Q: The target is a short-chain dehydrogenase/reductase (SDR) from Myxococcota.

Target sequence: MSDSLNSVITGAGSGLGRALALEIARRGGRVVVSDIDEASADETRVLVERAGSKALALRCDVTDAADVDRLSEEATTWLGEVDFVANNAGVALSGPFSELSLDDWKWIVDINLWGVVHGCRSFLPAMKARGRGYVLNVASMAGLVSVPTLAPYNATKAAVVALSESLYGEYQRHGVQVSVLCPTFFATNIANTGRGVVNERAKARVAKLMHRSRVQAPEVALAAVEGALAGDLYILPMSDGRQMWRLQRLMPTRFYSWLMRRLDFDT

Starting minibinder: GRSGLTDEEVLEDQIELYLDLLDFLREEGDPDAHATATRLGAILPEDKREDFSSEEAYQEAFRRFLETAEERR

Predicted structure:
């Protein structure tokens, strides 16, 4: 347990963000847990402290660049150096394209894309100057294999994948690891949170996938931290996601037609 | 296994995936649908190796998968 990680996690008040904080704590790392919901961030702080590590809870709205800069400054003061940043804050949006408003689009883009851009912008300069650091951007398999009725979510997560690929290329020679985490559905919320229109058939299909795959937030968090420390650009913790991504590459012109048939979507 | 599925359930999922691929390729008019589906299916179980309870369970499931693929049309 010699290498503890002094970490900052956005969206740490619940779900995968909380699981990431607890994985860092298990490794002996100190954690700044941030969320727009201060009470939820404080709940995660208590859990990290019960696990035997130290935490600081901070409110942060990732859509506000100045608030992310303040998070970075306060985190650096409390930690001394920020070793690991997880840009995890994010929301879901679902429904047929024609039923989603431009306000909903702006809302999810501000959080899922700009929130990550602000985190990268605020934390990368000090890491580059030290020649050491880890940035984990939380995307989704939706960013690699896009399905109908998730268009804004898919678009924002695909943008995070592309951003992460670009930053990996720019920062590798400076000793800074950039990784992108692409989990599939698991028990932490995409069907049950966010905005949008969810018909009963789509909801039931998602619930069946989540029930049958028992990979949970702790296992995803473990894979994410291990993958980042191993220097992996892509971290796809679920075997189903890896299969779909490989299938896409093996039959690129036919894959999407097959997938739509398998998911029982009519054109 | 690690996925929370039994070895048999993991194997059944892979067989279902293979059969869906085969049916799709046939409907698309692929003249070598069986060979294509089998080749793709032989690659896919590698992605599931860690989902079996042991390496021995994986190897047995892979043999059963290949037998199923060969018995199909």
């Amino acid at each position: 347990m010699s290498d503890s990680l002094n970490s900052v996690i956005t969206g740490a008040g619940s779900g995968l963000g909380r699981a990431l904080a607890l994985e860092i704590a298990r490794r002996g790392g100190r954690v700044v847990v941030s969320d727009i919901d201060e009470a939820s961030a404080d709940e995660t702080r208590v859990l990290v402290e019960r696990a035997g590590s130290k935490a600081l809870a901070l409110r942060c709205d990732v859509t506000d660049a100045a608030d992310v800069d303040r998070l970075s400054e306060e985190a650096t003061t409390w930690l001394g150096e920020v070793d690991f940043v997880a840009n995890n804050a994010g929301v879901a949006l679902s429904g047929p394209f024609s039923e989603l408003s431009l306000d909903d689009w702006k809302w999810i883009v501000d959080i899922n894309l700009w929130g990550v851009v602000h985190g990268c912008r605020s934390f990368l300069p000090a890491m580059k100057a030290r020649g050491r650091g880890y940035v984990l951007n939380v995307a989704s398999m939706a960013g690699l294999v896009s399905v109908p009725t998730l268009a804004p979510y898919n678009a924002t997560k695909a943008a995070v994948v592309a951003l992460s690929e670009s930053l990996y290329g720019e920062y590798q020679r400076h000793g800074v690891q950039v990784s992108v985490l692409c989990p599939t559905f698991f028990a932490t919320n995409i069907a049950n949170t966010g905005r949008g229109v969810v018909n009963e058939r789509a909801k039931a299909r998602v619930a069946k996938l989540m029930h049958r795959s028992r990979v949970q937030a702790p296992e995803v968090a473990l894979a994410a931290v291990e993958g980042a420390l191993a220097g992996d650009l892509y971290i796809l913790p679920m075997s189903d996601g890896r299969q779909m991504w490989r299938l896409q590459r093996l039959m690129p012109t036919r894959f999407y037609s097959w997938l739509m048939r398998r998911l029982d979507f009519d054109t | 296994g690690r996925s929370g599925l039994t070895d048999e359930e993991v194997l059944e999922d892979q067989i279902e995936l293979y059969l869906d691929l085969l049916d799709f390729l046939r409907e698309e008019g692929d003249p070598d649908a069986h060979a294509t589906a089998t080749r793709l299916g032989a690659i896919l179980p590698e992605d599931k190796r860690e989902d079996f309870s042991s390496e021995e369970a994986y190897q047995e499931a892979f043999r059963r998968f290949l037998e199923t693929a060969e018995e199909r049309r």

A: All structures and binding changes here are computational predictions, not experimental observations.

Q: What do the binder mutations L22F, T36E and E50D do in round one?

A: E50 forms a salt bridge with target R242, while L22 and T36 have no steady partner. The trio ranks better and becomes the template. The shorter D50 loses the bridge, and binder L17 gains contact with target Q243 as K48 loses it. These contacts don't explain the gain.

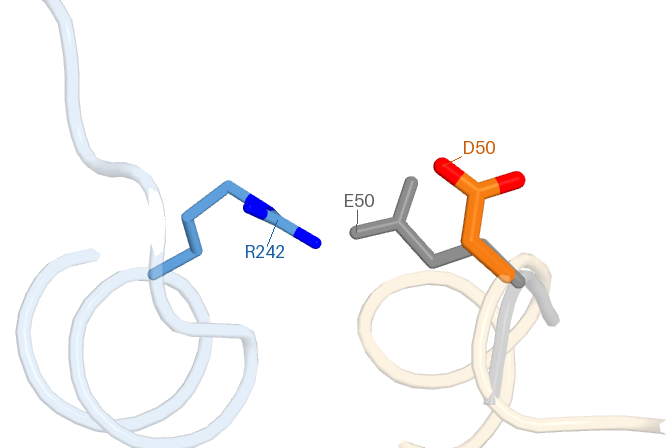
E50D near target R242, with the old side chain gray, the new one orange and the target's residues blue. Dashes in these pictures mark polar contacts in a single prediction; the discussion ignores those that don't recur across predictions.

Q: How about G1M, D13Q and L25F?

A: G1 is free, D13 pairs with target R212, and L25 grazes target R254. Computed binding goes down, so the template stays. M1 finds no partner, Q13 gives up the salt bridge, and F25 rests against target M251 and R254. Binder L17 leaves target M244, perhaps because the bulkier ring shifts the first helix.

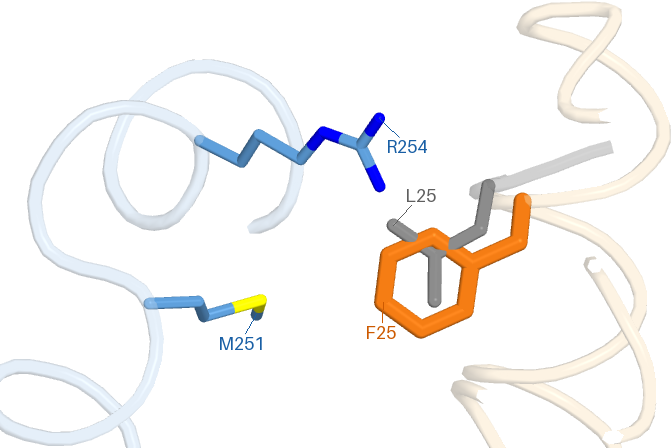
L25F beside target M251 and R254.

Q: And D13W, L17S and L44H?

A: D13 bridges to target R212, L17 meets target Q243, M244 and W258, and L44 meets target Q243 and L247. The set is predicted to be very damaging. No reliable pose emerges, but making both leucines polar plausibly strips away central hydrophobic packing.

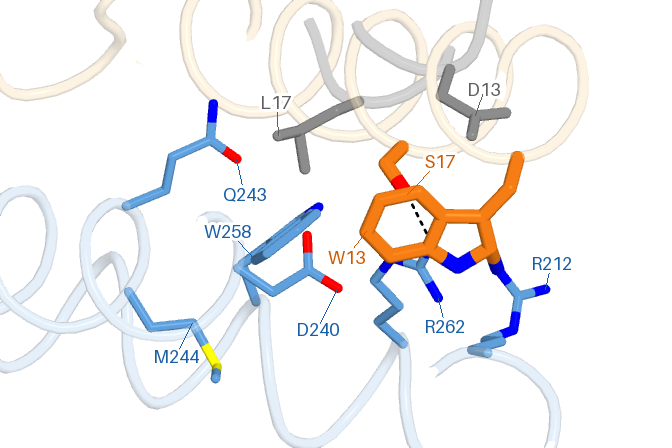
L17S and D13W with target R212, Q243, M244 and W258.

Q: Round four combines G1M and D13Q with D32N. What happens?

A: Of the old residues, only D13 engages the target, at R212. This version outperforms the template in silico and replaces it. M1 now lies against target V215, E219 and P237, Q13 brushes target R212, and N32 has no steady contact. Round two shares G1M and D13Q, so the difference lies in omitting L25F, adding D32N, or both.

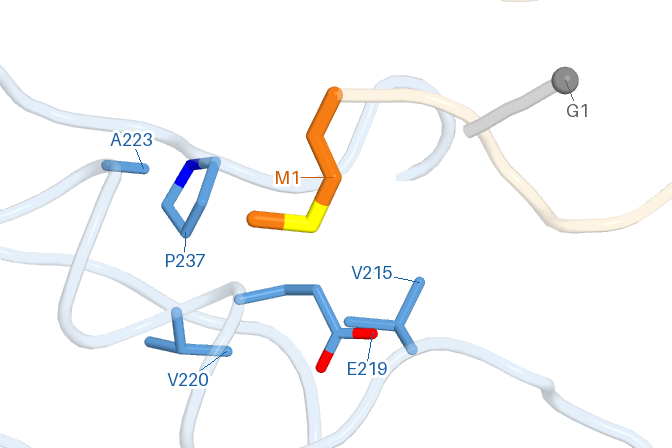
G1M near target V215, E219 and P237, with the old binder laid onto the new pose.

Q: What comes of P45F, F62L and T68I?

A: None of the three starts with a steady target contact. Together they are predicted to be helpful and are carried forward. F45 only skims target Q243, but binder E9, L44 and D47 gain contacts with target R214, R246 and R242 respectively, while some others disappear. Removing a proline may let the second helix settle better, though that mutation isn't isolated.

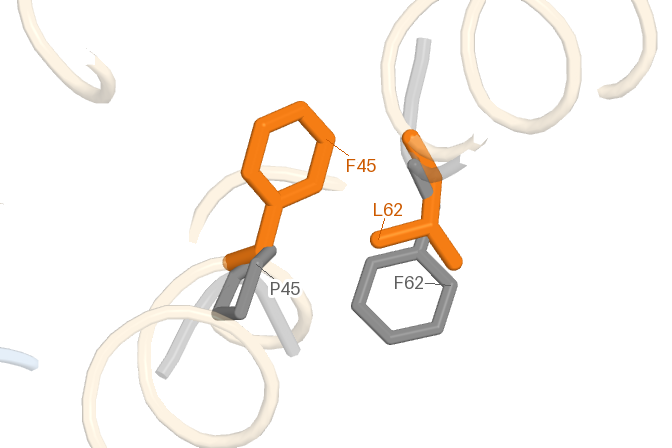
P45F and F62L, with no target residue close enough to draw.

Q: What about Q13E, E36R and R39A?

A: Q13 hydrogen-bonds to the backbone of target R212, and the other two lack partners. The design ranks worse. E13 sits near target D240 and R36 near target R254, so repulsion between like charges is a likely cause. Binder E16 also loses its bridge to target R262.

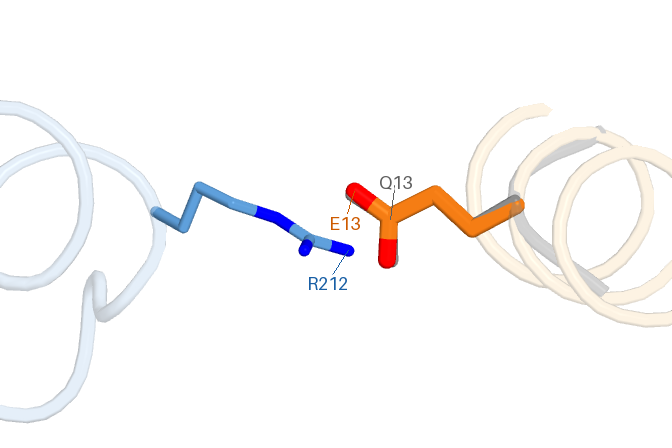
Q13E beside target R212.

Q: Round seven makes L21D, E28Q and E36F. How does it fare?

A: L21 nestles against target L247 and W258, E28 grazes target R254, and E36 is free. Computed binding goes down sharply, with no trustworthy pose to inspect. Putting a charged aspartate against that hydrophobic patch is the main suspect.

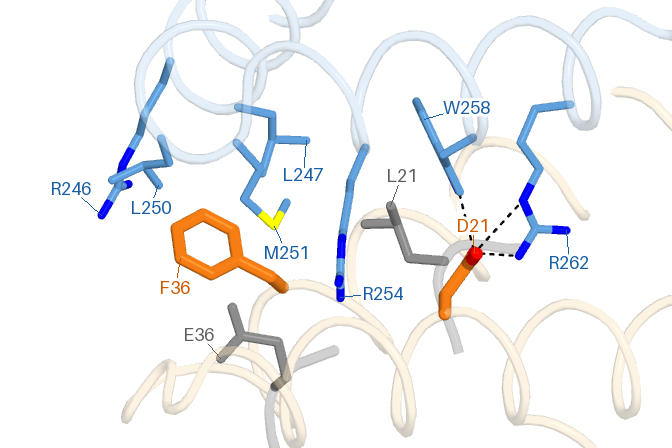
L21D and E36F with target L247, L250, R254 and W258.

Q: And M1G, D47E and L62F?

A: M1 covers the target's V215 patch, D47 bridges to target R246, and L62 has no partner. The combination is predicted to be harmless, ranking about level, and the template stays. G1 loses the patch, while the longer E47 bridges to both target R242 and R246. These effects may cancel, or methionine may matter little.

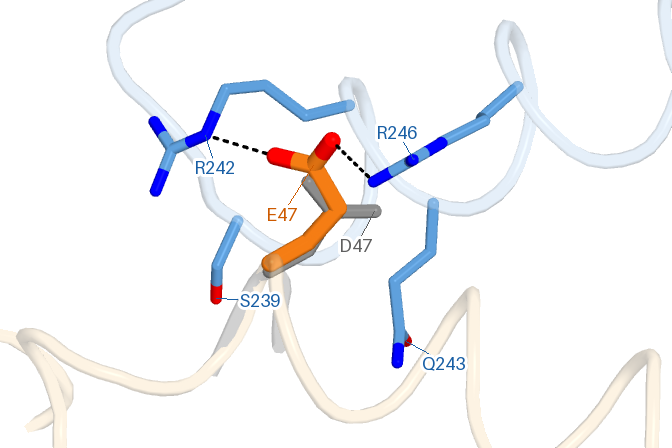
D47E among target S239, R242, Q243 and R246.

Q: What do M1Y, Q14I and L17K do?

A: M1 occupies that same patch, Q14 hydrogen-bonds to target Q243, and L17 presses on target M244 and W258. The result ranks far worse. Y1 keeps only target E219, and I14 cannot make the side-chain hydrogen bond. K17 reaches target D240 and Q243 but leaves W258, so its new polar contacts apparently don't repay the combined losses.

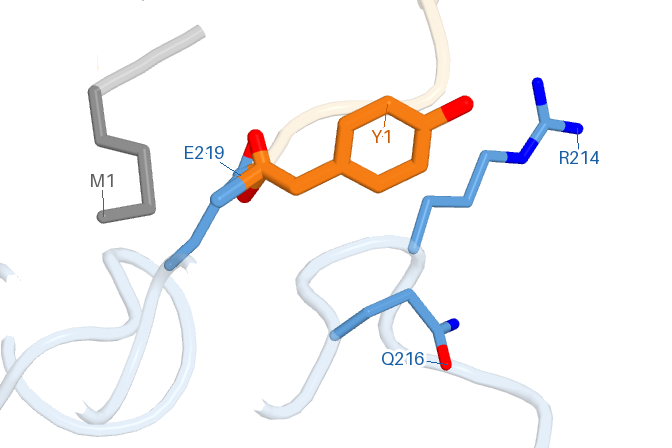
M1Y near target R214, Q216 and E219, with the old binder laid onto the new pose.

Q: Suppose M1Y comes with Q13N and D51L?

A: Besides M1's patch, this involves Q13's hydrogen bond to target R212 and D51's to target S239. It is predicted to be very harmful. N13 still bonds to R212, but L51 loses its bond, Y1 makes only glancing contact, and binder G4 and E9 release target R214. Tyrosine may fit poorly, though it never appears alone.

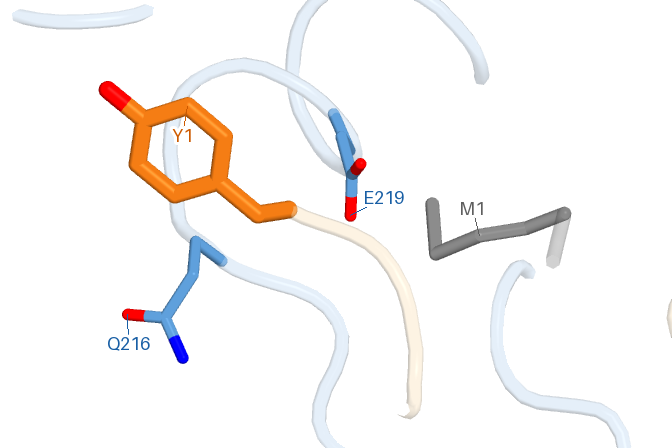
M1Y near target Q216 and E219, with the old binder superimposed on the new pose.

Q: How does round eleven go, with L25Q, E27W and D30E?

A: L25 brushes target R254, while E27 and D30 bridge to target R261 and R254. The variant underperforms in silico. Q25 hydrogen-bonds to R254 and E30 keeps its bridge, but W27 merely leans on R261. Losing that charge pair may be the cost, along with the links from binder E16 and D20 to target R262 and W258.

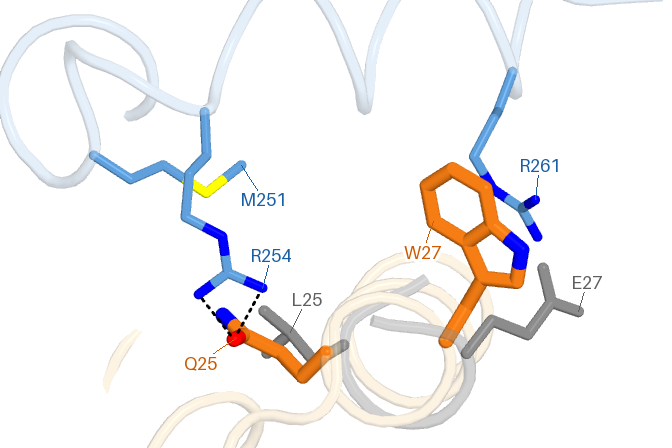
L25Q and E27W with target M251, R254 and R261.

Q: What about M1F, Q13L and L44Y?

A: M1 sits on its patch, Q13 bonds to target R212, and L44 touches target Q243, R246 and L247. Computed binding goes down. F1 adds target A223, but L13 loses the hydrogen bond, Y44 loses R246, and binder E9 and E16 each lose a salt bridge. The extra packing seems insufficient to compensate.

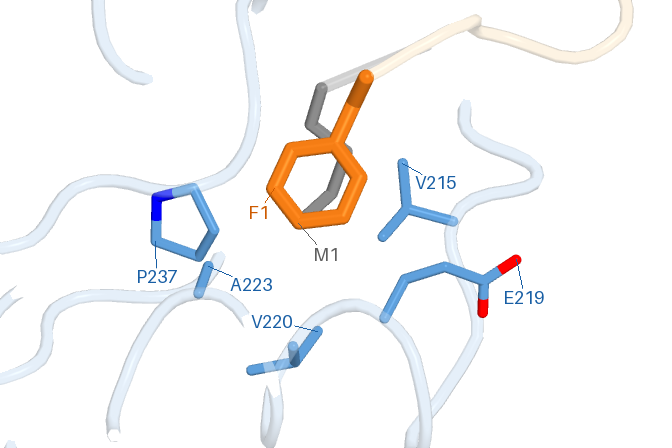
M1F near target V215, E219, A223 and P237.

Q: And L25H, E28K and F45A?

A: All three touch lightly, L25 and E28 at target R254 and F45 at target Q243. The set ranks far worse. The new contacts are just as faint and explain little. Lysine may be unwelcome beside an arginine, or the lost hydrophobic side chains may support the binder's own fold.

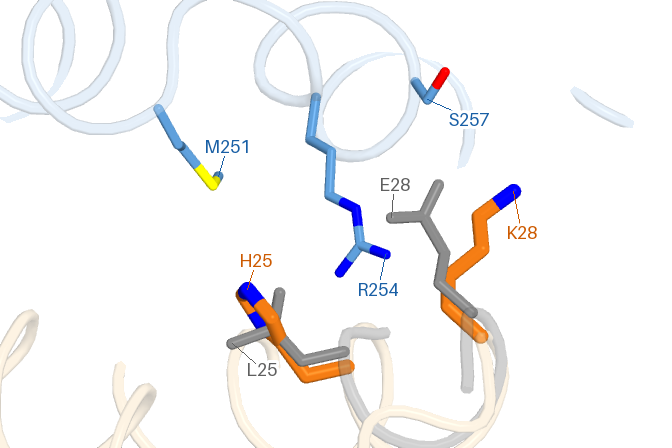
L25H and E28K near target M251, R254 and S257.

Q: Q13D, E36T and F45P restore starting residues. What follows?

A: Q13 bonds to target R212, E36 is free, and F45 skims target Q243. The reversal is predicted to be strongly damaging. D13 regains its salt bridge, yet binder I43 and D47 lose packing against target L250 and R246. That fits the idea of proline disturbing the second helix.

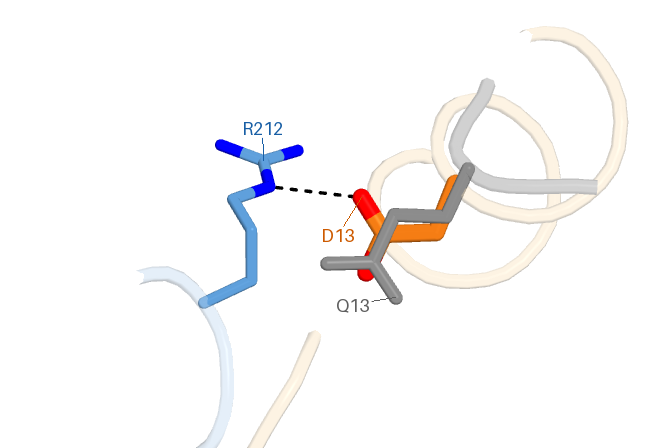
Q13D beside target R212.

Q: What happens with E9N, L21F and I43P?

A: E9 pairs with target R214, L21 contacts target L247 and W258, and I43 rests on target L250. The design underperforms badly in silico, and its pose is too uncertain to read. A helix-breaking proline, a crowded ring and a lost charge are all possible causes.

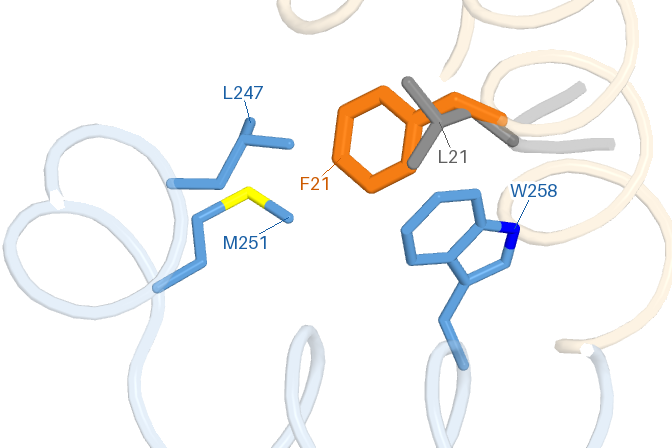
L21F with target L247, M251 and W258.

Q: And L17M, F24A and E27A?

A: L17 meets target M244 and W258, F24 spans target R254, S257, W258 and R261, and E27 bridges to R261. Computed binding goes down steeply. M17 shifts to target Q243, and the alanines scarcely reach the surface, probably leaving W258 and R261 poorly covered.

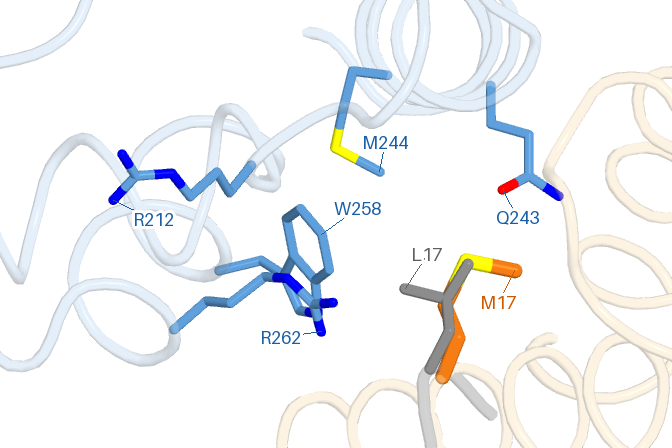
L17M near target Q243, M244 and W258.

Q: Which design is best overall?

A: The template from round five, which ranks far better than the start and has a confidently predicted interface. It carries G1M, D13Q, L22F, D32N, T36E, P45F, E50D, F62L and T68I.

Final sequence: MRSGLTDEEVLEQQIELYLDLFDFLREEGDPNAHAEATRLGAILFEDKRDDFSSEEAYQEALRRFLEIAEERR

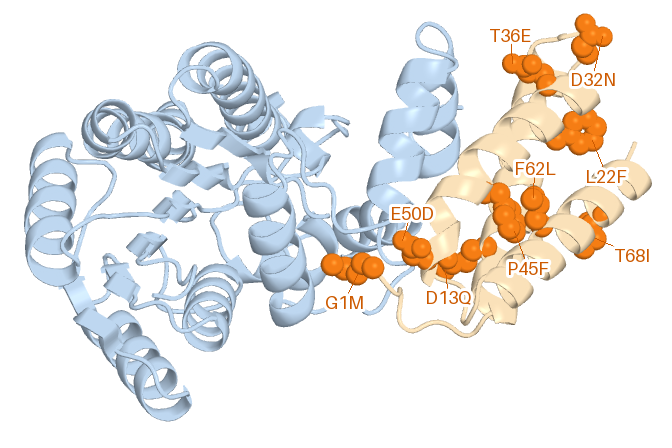
The final complex, target pale blue and binder pale orange, with side chains that differ from the start as orange spheres.

Q: What does this target want from a binder?

A: The predictions favor a hydrophobic center ringed by acidic and polar groups, though grouped mutations leave individual roles uncertain. Binder leucines 17, 21, 40 and 44, with I43 and aromatic F24, cover target M244, L247, L250 and W258. Around them, binder E9, E16, D20, E27, D30 and an acid at 47 pair with target arginines, and K48 pairs with target D240. Binder Q13, Q14 and D51 supply hydrogen bonds, while M1 adds packing that may be dispensable.

The predictions argue against polar or charged residues in the center, shrinking F24, prolines at 43 or 45, and placing like charges beside target D240 or R254.